# Mutating a nanobody against an AraC effector-binding domain

The starting design was a 123-residue nanobody, set against an AraC effector-binding domain-containing protein from Actinomycetes. All structures and binding effects here were predicted; none were measured.

Target sequence: MAPETEAPAPMGHEIRLVDLPHRSTAVVRAHVMPSGMADFFAKAFEEVLGVLDAQGLAPTGPPFARHLPRGDGFEVTAGFPVDRAVRPSGHVLPDELPGGPVATTLHTGAYDAVGAAYTETTDWLEAHGLTATDAPWEAYLDGPEVPQPRTQLFVPCRAEA

Starting nanobody: QVKLEESGGGSVQAGGSLRLSCAASGHISSINIMGWFRQVPGKEREGVARIFSFLSITWYADSVRDRFTISQDNAKNTVYLQMNSLKLEDTAIYYCTLIDLDTGNTPTVYDVWGQGTQVTVSS

Predicted starting complex, target first:
Amino acid sequence: MAPETEAPAPMGHEIRLVDLPHRSTAVVRAHVMPSGMADFFAKAFEEVLGVLDAQGLAPTGPPFARHLPRGDGFEVTAGFPVDRAVRPSGHVLPDELPGGPVATTLHTGAYDAVGAAYTETTDWLEAHGLTATDAPWEAYLDGPEVPQPRTQLFVPCRAEA
Amino acid sequence: QVKLEESGGGSVQAGGSLRLSCAASGHISSINIMGWFRQVPGKEREGVARIFSFLSITWYADSVRDRFTISQDNAKNTVYLQMNSLKLEDTAIYYCTLIDLDTGNTPTVYDVWGQGTQVTVSS
Repeated sequence: MAPETEAPAPMGHEIRLVDLPHRSTAVVRAHVMPSGMADFFAKAFEEVLGVLDAQGLAPTGPPFARHLPRGDGFEVTAGFPVDRAVRPSGHVLPDELPGGPVATTLHTGAYDAVGAAYTETTDWLEAHGLTATDAPWEAYLDGPEVPQPRTQLFVPCRAEA
Repeated sequence: QVKLEESGGGSVQAGGSLRLSCAASGHISSINIMGWFRQVPGKEREGVARIFSFLSITWYADSVRDRFTISQDNAKNTVYLQMNSLKLEDTAIYYCTLIDLDTGNTPTVYDVWGQGTQVTVSS
């Protein structure tokens, strides 16, 4: 059960270092302008889930996305983790999320306010002698109808030698 | 653990309508997939209609697409299947299913199933 009240605590996200398994994913990738994000996610998740059903697969965790800045928008990879590689179908492709050490933190609030959590995570890595090794991703633990949706952030990393 | 309680099955003449309900008891996250599979005895079960709580994304078997409508309550723990224009081939046992996507790294594929409810369509 999540806490019933959100305390007005000092700013700061609790950041944890965890060791994650390498995971297969089923994704859609596209260039997306900021104004088109909601429509893209709705269509992408629908297409991935339909393809998984058709192939006898099911998601093994929450929906996720990676955002890479590109021009005036983002290259967005969105989908679900799965327990084996999907066969390409329509716009759905097999992909992977890296295993190993990952700094993770929970953001509770509007999706577009997640930037502070990324900044805090980047600062935390530096303060703890860690270096990012791959593009971050975020898993969506609540839909947009929840007033303060939860988003779990993941930054793969390694210790500096 | 989570249990599913189905209701609303029964007998109806072809062209008629039925409404199935399925309520999950216990604690489930707001990020989930609920829906129905159906099975004719002696045949493989097949997906009928499913709803993903994120943006209420729905998908249907081609055989039911314009006749059946799935919906979910605001708490994301009860799902409804409105079945219109029923045909003889819709006769089957309908099973409610739930996948809770906030269960960590453990693979869970259609892990929770209801007891099934009979739908019988007669001429």

Numbering runs sequentially along each chain, without an antibody scheme. The nanobody's CDR2 lay against the target's helical surface from Ala42 to Asp53 and reached the loop around Pro144. CDR1 met the target's Pro63, Leu141 and Asp142, while CDR3 touched Pro59, Gly61, Asp53 and Arg150. Each step mutated the nanobody's parent sequence, meaning the best design so far.

## Step 1: p.Phe54Leu/p.Ile57Val

In CDR2, Phe54 packed against the target's Phe45, Tyr140, Gly143 and Pro144, and Ile57 against Ala42, Phe45 and Glu46. Introduced together, the mutations were a large setback for predicted binding. No reliable pose emerged, perhaps because both smaller side chains covered less of the target's Phe45.

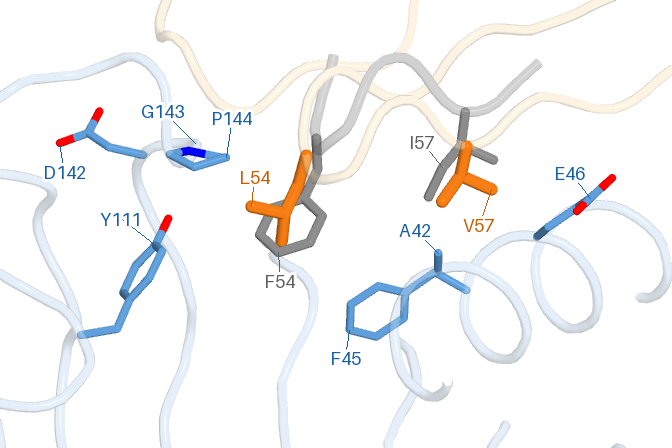
p.Phe54Leu/p.Ile57Val near the target's Ala42, Phe45 and Pro144, with old side chains gray, new ones orange and target residues blue. The close-ups each come from a single predicted structure, whose polar contacts are dashed; the discussion ignores those that don't recur across predictions.

## Step 2: p.Ser53Gly/p.Phe54Ile

Ser53 only grazed the target's Glu145, beside the well-packed Phe54. The predicted outcome was a steep loss of affinity. The model could not place this variant confidently. Isoleucine lacks a flat aromatic face, and glycine may have loosened the loop.

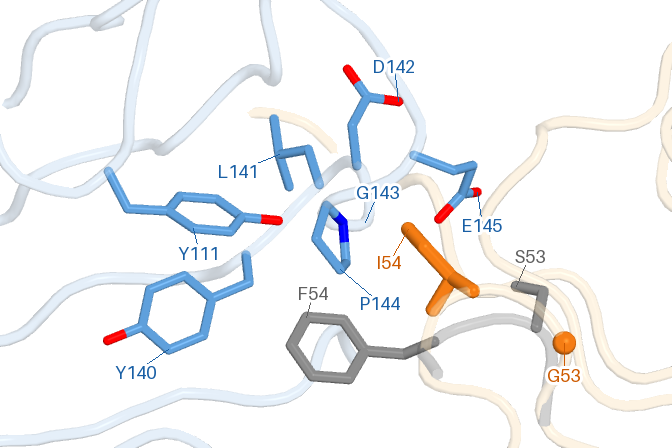
p.Ser53Gly/p.Phe54Ile beside the target's Tyr140, Pro144 and Glu145.

## Step 3: p.Arg50Asn/p.Phe52Ser

CDR2's Arg50 formed a salt bridge with the target's Asp53, while Phe52 rested on Phe45, Leu49, Pro63 and Phe80. Against the parent sequence, modelled binding was far weaker, with no settled pose. Losing the charge pair or placing polar serine against a greasy patch could each explain it.

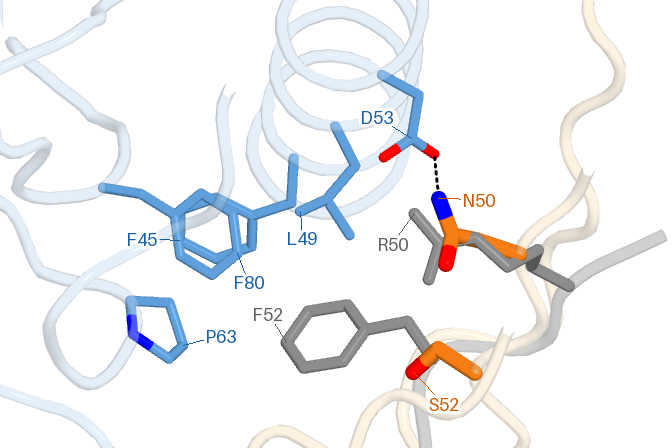
p.Arg50Asn/p.Phe52Ser facing the target's Leu49, Asp53 and Phe80.

## Step 4: p.Phe52Ile/p.Asn105Tyr

Phe52 covered that hydrophobic patch, whereas CDR3's Asn105 had no steady partner. Binding-wise, the variant was predicted to be badly impaired. Its placement was uncertain. Isoleucine branches close to the backbone and may have fitted poorly, though the tyrosine could also have interfered.

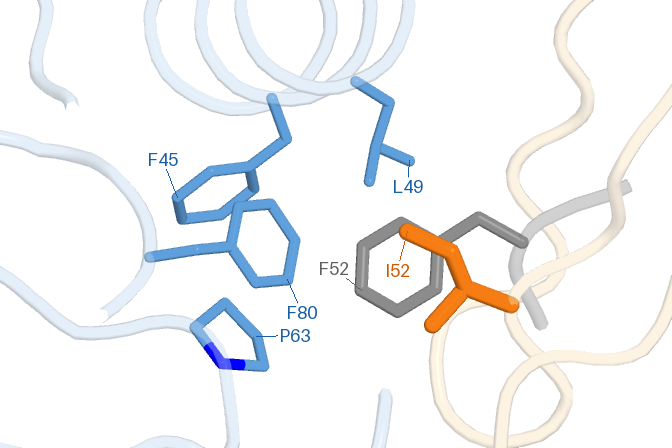
p.Phe52Ile against the target's Phe45, Leu49, Pro63 and Phe80.

## Step 5: p.Asn32Tyr/p.Phe54Gly

CDR1's Asn32 made no lasting contact; Phe54 spanned the target's Phe45 and Pro144. Computed affinity afterwards stood far below that of the parent sequence. No convincing complex formed, plausibly because glycine left nothing to fill the ring's space.

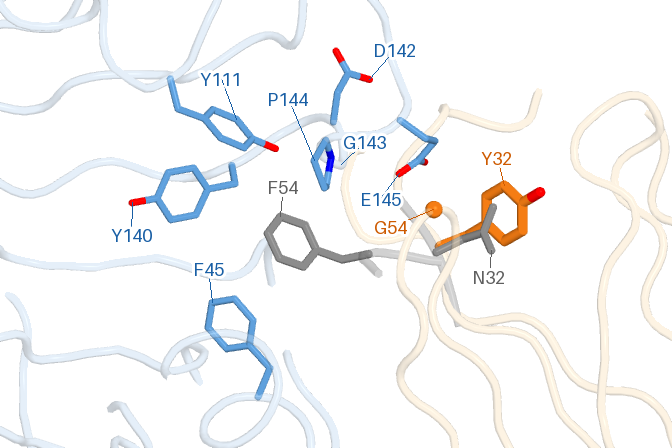
p.Asn32Tyr/p.Phe54Gly laid onto the parent's pose, near the target's Phe45, Tyr140 and Pro144.

## Step 6: p.Ile33Leu/p.Ile57Phe

CDR1's Ile33 touched the target's Leu49, and Ile57 lay along the same helix. With these mutations, predicted affinity fell sharply and the pose became unreliable. Both replacements were still hydrophobic, suggesting a problem of shape, such as a ring crowding the helix.

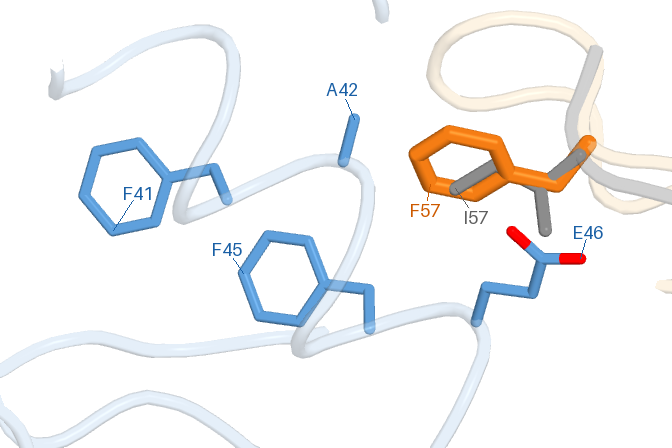
p.Ile57Phe beside the target's Ala42, Phe45 and Glu46.

## Step 7: p.Ser30Asn/p.Ile31Leu

In CDR1, Ser30 hydrogen-bonded to the target's Asp142, and Ile31 packed on Pro63 and Leu141. The pair was a setback for modelled binding. Asn30 merely brushed Leu141, Asp142 and Val146, while Leu31 kept Leu141 but traded Pro63 for Pro62. The nanobody's Phe54 gained Asp142, but its Phe52 lost Phe45. The missing hydrogen bond and shifted packing probably outweighed the gains.

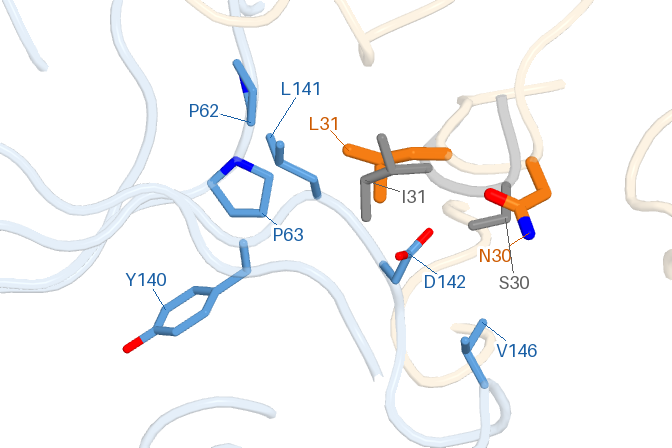
p.Ser30Asn/p.Ile31Leu near the target's Pro62, Pro63, Leu141 and Asp142.

## Step 8: p.Ser30Tyr/p.Phe54Tyr

Ser30 supplied the bond to the target's Asp142, and Phe54 sat against the same loop. A large loss of affinity was predicted, and no trustworthy pose was found. Tyrosine may have been too long at position 30, or its hydroxyl awkward to bury at 54.

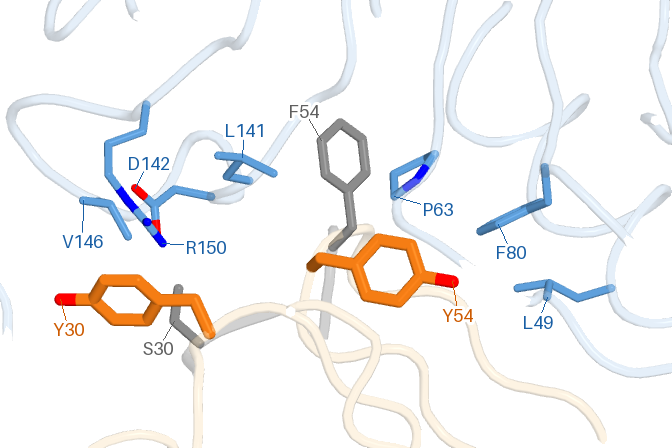
p.Ser30Tyr/p.Phe54Tyr laid onto the parent's pose, with the target's Pro63, Phe80, Leu141 and Asp142.

## Step 9: p.Phe52Lys/p.Tyr110Ile

Phe52 contacted nonpolar target residues, and CDR3's Tyr110 hydrogen-bonded to Asp53. Compared with the parent sequence, expected binding was much weaker. The variant found no clear seat. Burying lysine's charge would likely be costly, and isoleucine has no hydroxyl to offer Asp53.

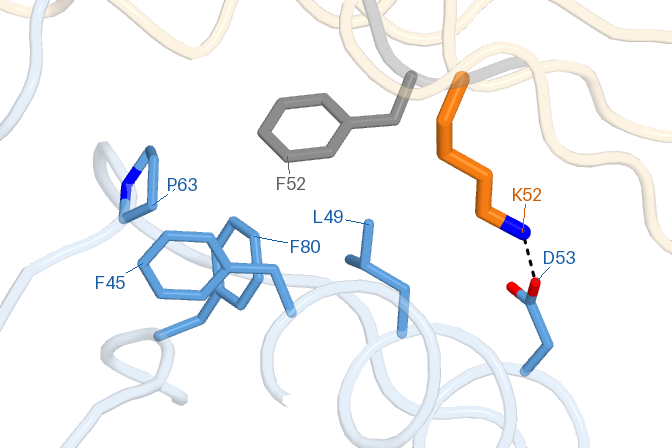
p.Phe52Lys facing the target's Phe45, Leu49, Asp53 and Phe80.

## Step 10: p.Phe52Leu/p.Ser53Tyr

Phe52 sat on the patch around the target's Leu49, while Ser53 skimmed Glu145. Predicted binding was severely impaired, leaving no dependable pose. Leucine preserved hydrophobic character, so the bulky tyrosine was a plausible cause, although the pair could not separate their effects.

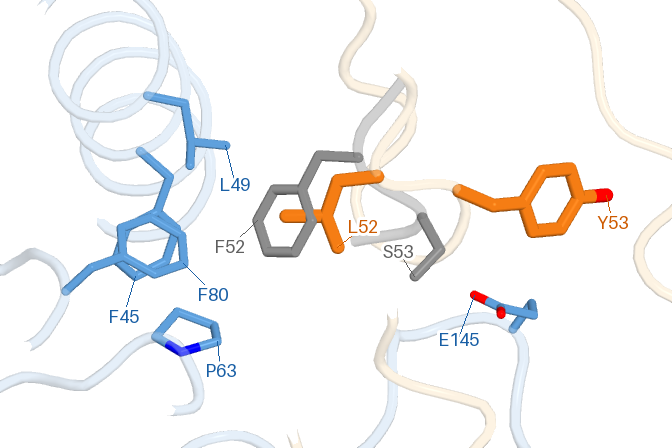
p.Phe52Leu/p.Ser53Tyr near the target's Leu49, Phe80 and Glu145.

## Step 11: p.Phe52Val/p.Ile57Gln

Phe52 and Ile57 both leaned on the target's Phe45. Modelled affinity ended up far below the parent's, without a credible pose. Valine may have been too short to reach the patch, and glutamine too polar for the helix face.

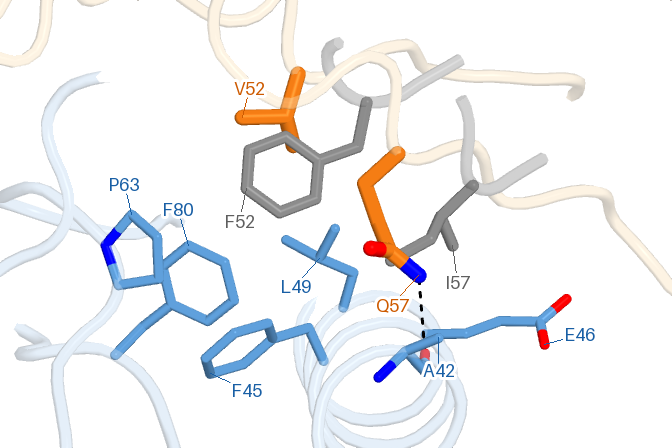
p.Phe52Val/p.Ile57Gln against the target's Ala42, Phe45, Leu49 and Phe80.

## Step 12: p.Gly104Val/p.Thr108Ser

Neither Gly104 nor Thr108, both in CDR3, touched the target consistently. With these mutations, predicted affinity rose, and the variant became the parent sequence. Val104 packed against the target's Leu141 and Gln152, while Ser108 still had no steady partner. The added nonpolar surface was the likelier cause, though valine was not tested alone.

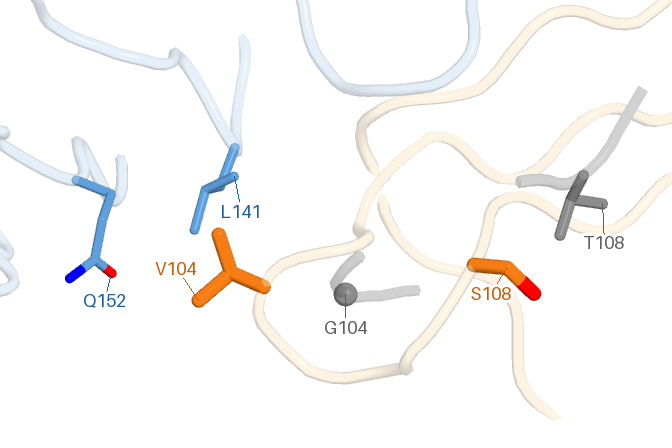
p.Gly104Val/p.Thr108Ser with the target's Leu141 and Gln152, the old binder laid onto the new pose.

## Step 13: p.Arg50Thr/p.Phe52Trp

Arg50 paired with the target's Asp53, and Phe52 occupied the neighboring patch. Introduced into the new parent, the mutations were a major setback for computed binding. The pose was unresolved. Threonine could not replace the salt bridge, and tryptophan may have overfilled the site.

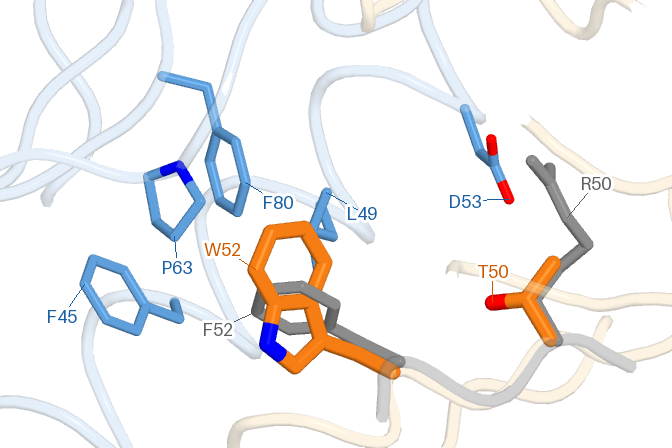
p.Arg50Thr/p.Phe52Trp laid onto the parent's pose, near the target's Leu49, Asp53 and Phe80.

## Step 14: p.Phe52Leu/p.Leu55Gly

Phe52 touched the target's Phe45, Leu49, Pro63 and Phe80, and CDR2's Leu55 touched Ala42 and Pro144. The predicted outcome was a gain of affinity, and both mutations were carried forward.

Leu52 kept only Leu49 and Phe80, but the backbone of Gly55 hydrogen-bonded to the target's Glu145. Relative to the parent, the nanobody's Phe54 gained packing on Tyr111, Ile57 on Phe45, and framework Lys76 on Glu145. Glycine's flexibility may have let CDR2 settle closer. Leu52 had also appeared in step 10, so its effect apparently depended on the surrounding residues.

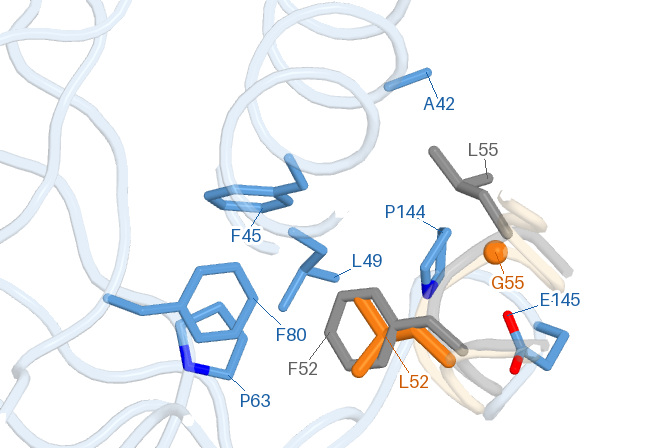
p.Phe52Leu/p.Leu55Gly near the target's Leu49, Phe80, Pro144 and Glu145.

## Step 15: p.Ser30Phe/p.Asp102Ala

Ser30 still hydrogen-bonded to the target's Asp142. CDR3's Asp102, originally salt-bridged to Arg150, now only brushed it and Leu141. Against the parent sequence, predicted binding was far weaker.

Phe30 packed on Asp142 without the bond, and Ala102 had no steady contact. The nanobody's Val104 gained Pro62 and its Pro107 gained Arg23, but Trp59 lost its hydrogen bond to Asp53, and Lys76 its packing and salt bridge with Glu145. The extra packing apparently could not replace these polar anchors.

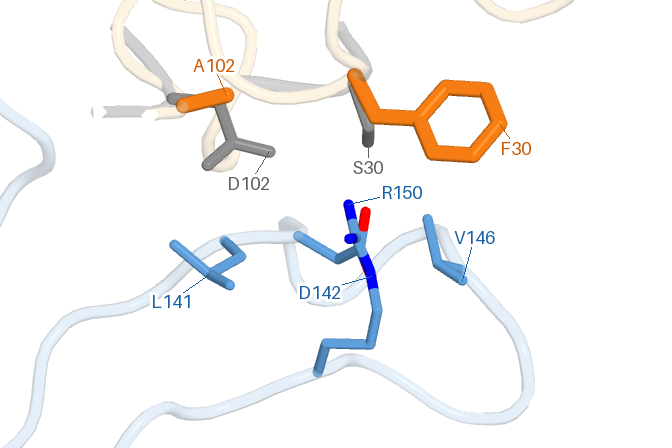
p.Ser30Phe/p.Asp102Ala near the target's Leu141, Asp142 and Arg150.

## The final design

The best design came from step 14 and carried p.Phe52Leu/p.Leu55Gly/p.Gly104Val/p.Thr108Ser. Its predicted binding was far better than the start's, with a confidently modelled interface.

Final nanobody: QVKLEESGGGSVQAGGSLRLSCAASGHISSINIMGWFRQVPGKEREGVARILSFGSITWYADSVRDRFTISQDNAKNTVYLQMNSLKLEDTAIYYCTLIDLDTVNTPSVYDVWGQGTQVTVSS

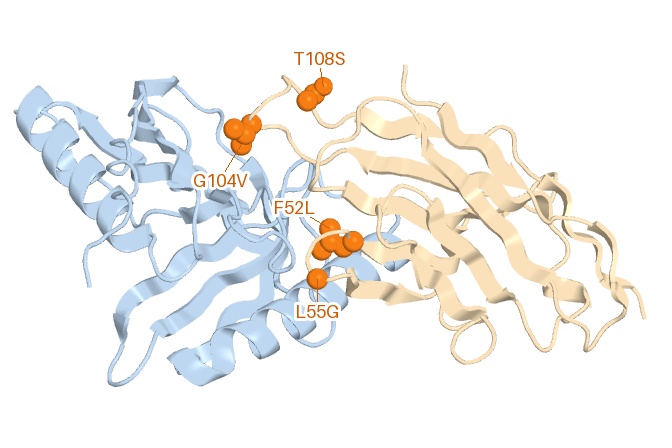
The final complex, with the target pale blue, the binder pale orange and side chains that differ from the start as orange spheres.

## What this target wants

The predictions favored a closely fitted, hydrophobic CDR2: Phe54 between the target's Phe45 and Pro144, Ile57 along the helix, and Leu52 on Leu49 and Phe80 when accompanied by Gly55. Aliphatic side chains extended the interface, with Ile31 on Pro63 and Leu141, Leu101 on Pro59 and Gly61, and Val104 on Leu141 and Gln152.

They also favored partners for the target's acidic residues: Arg50 and Trp59 for Asp53, small Ser30 for Asp142, and Lys76 and the Gly55 backbone for Glu145.

Predicted binding suffered in every variant that replaced Ser30, Arg50, Phe54 or Ile57, or put a polar or beta-branched residue at 52. Those are the changes to avoid, with the caution that every mutation was tested as one of a pair.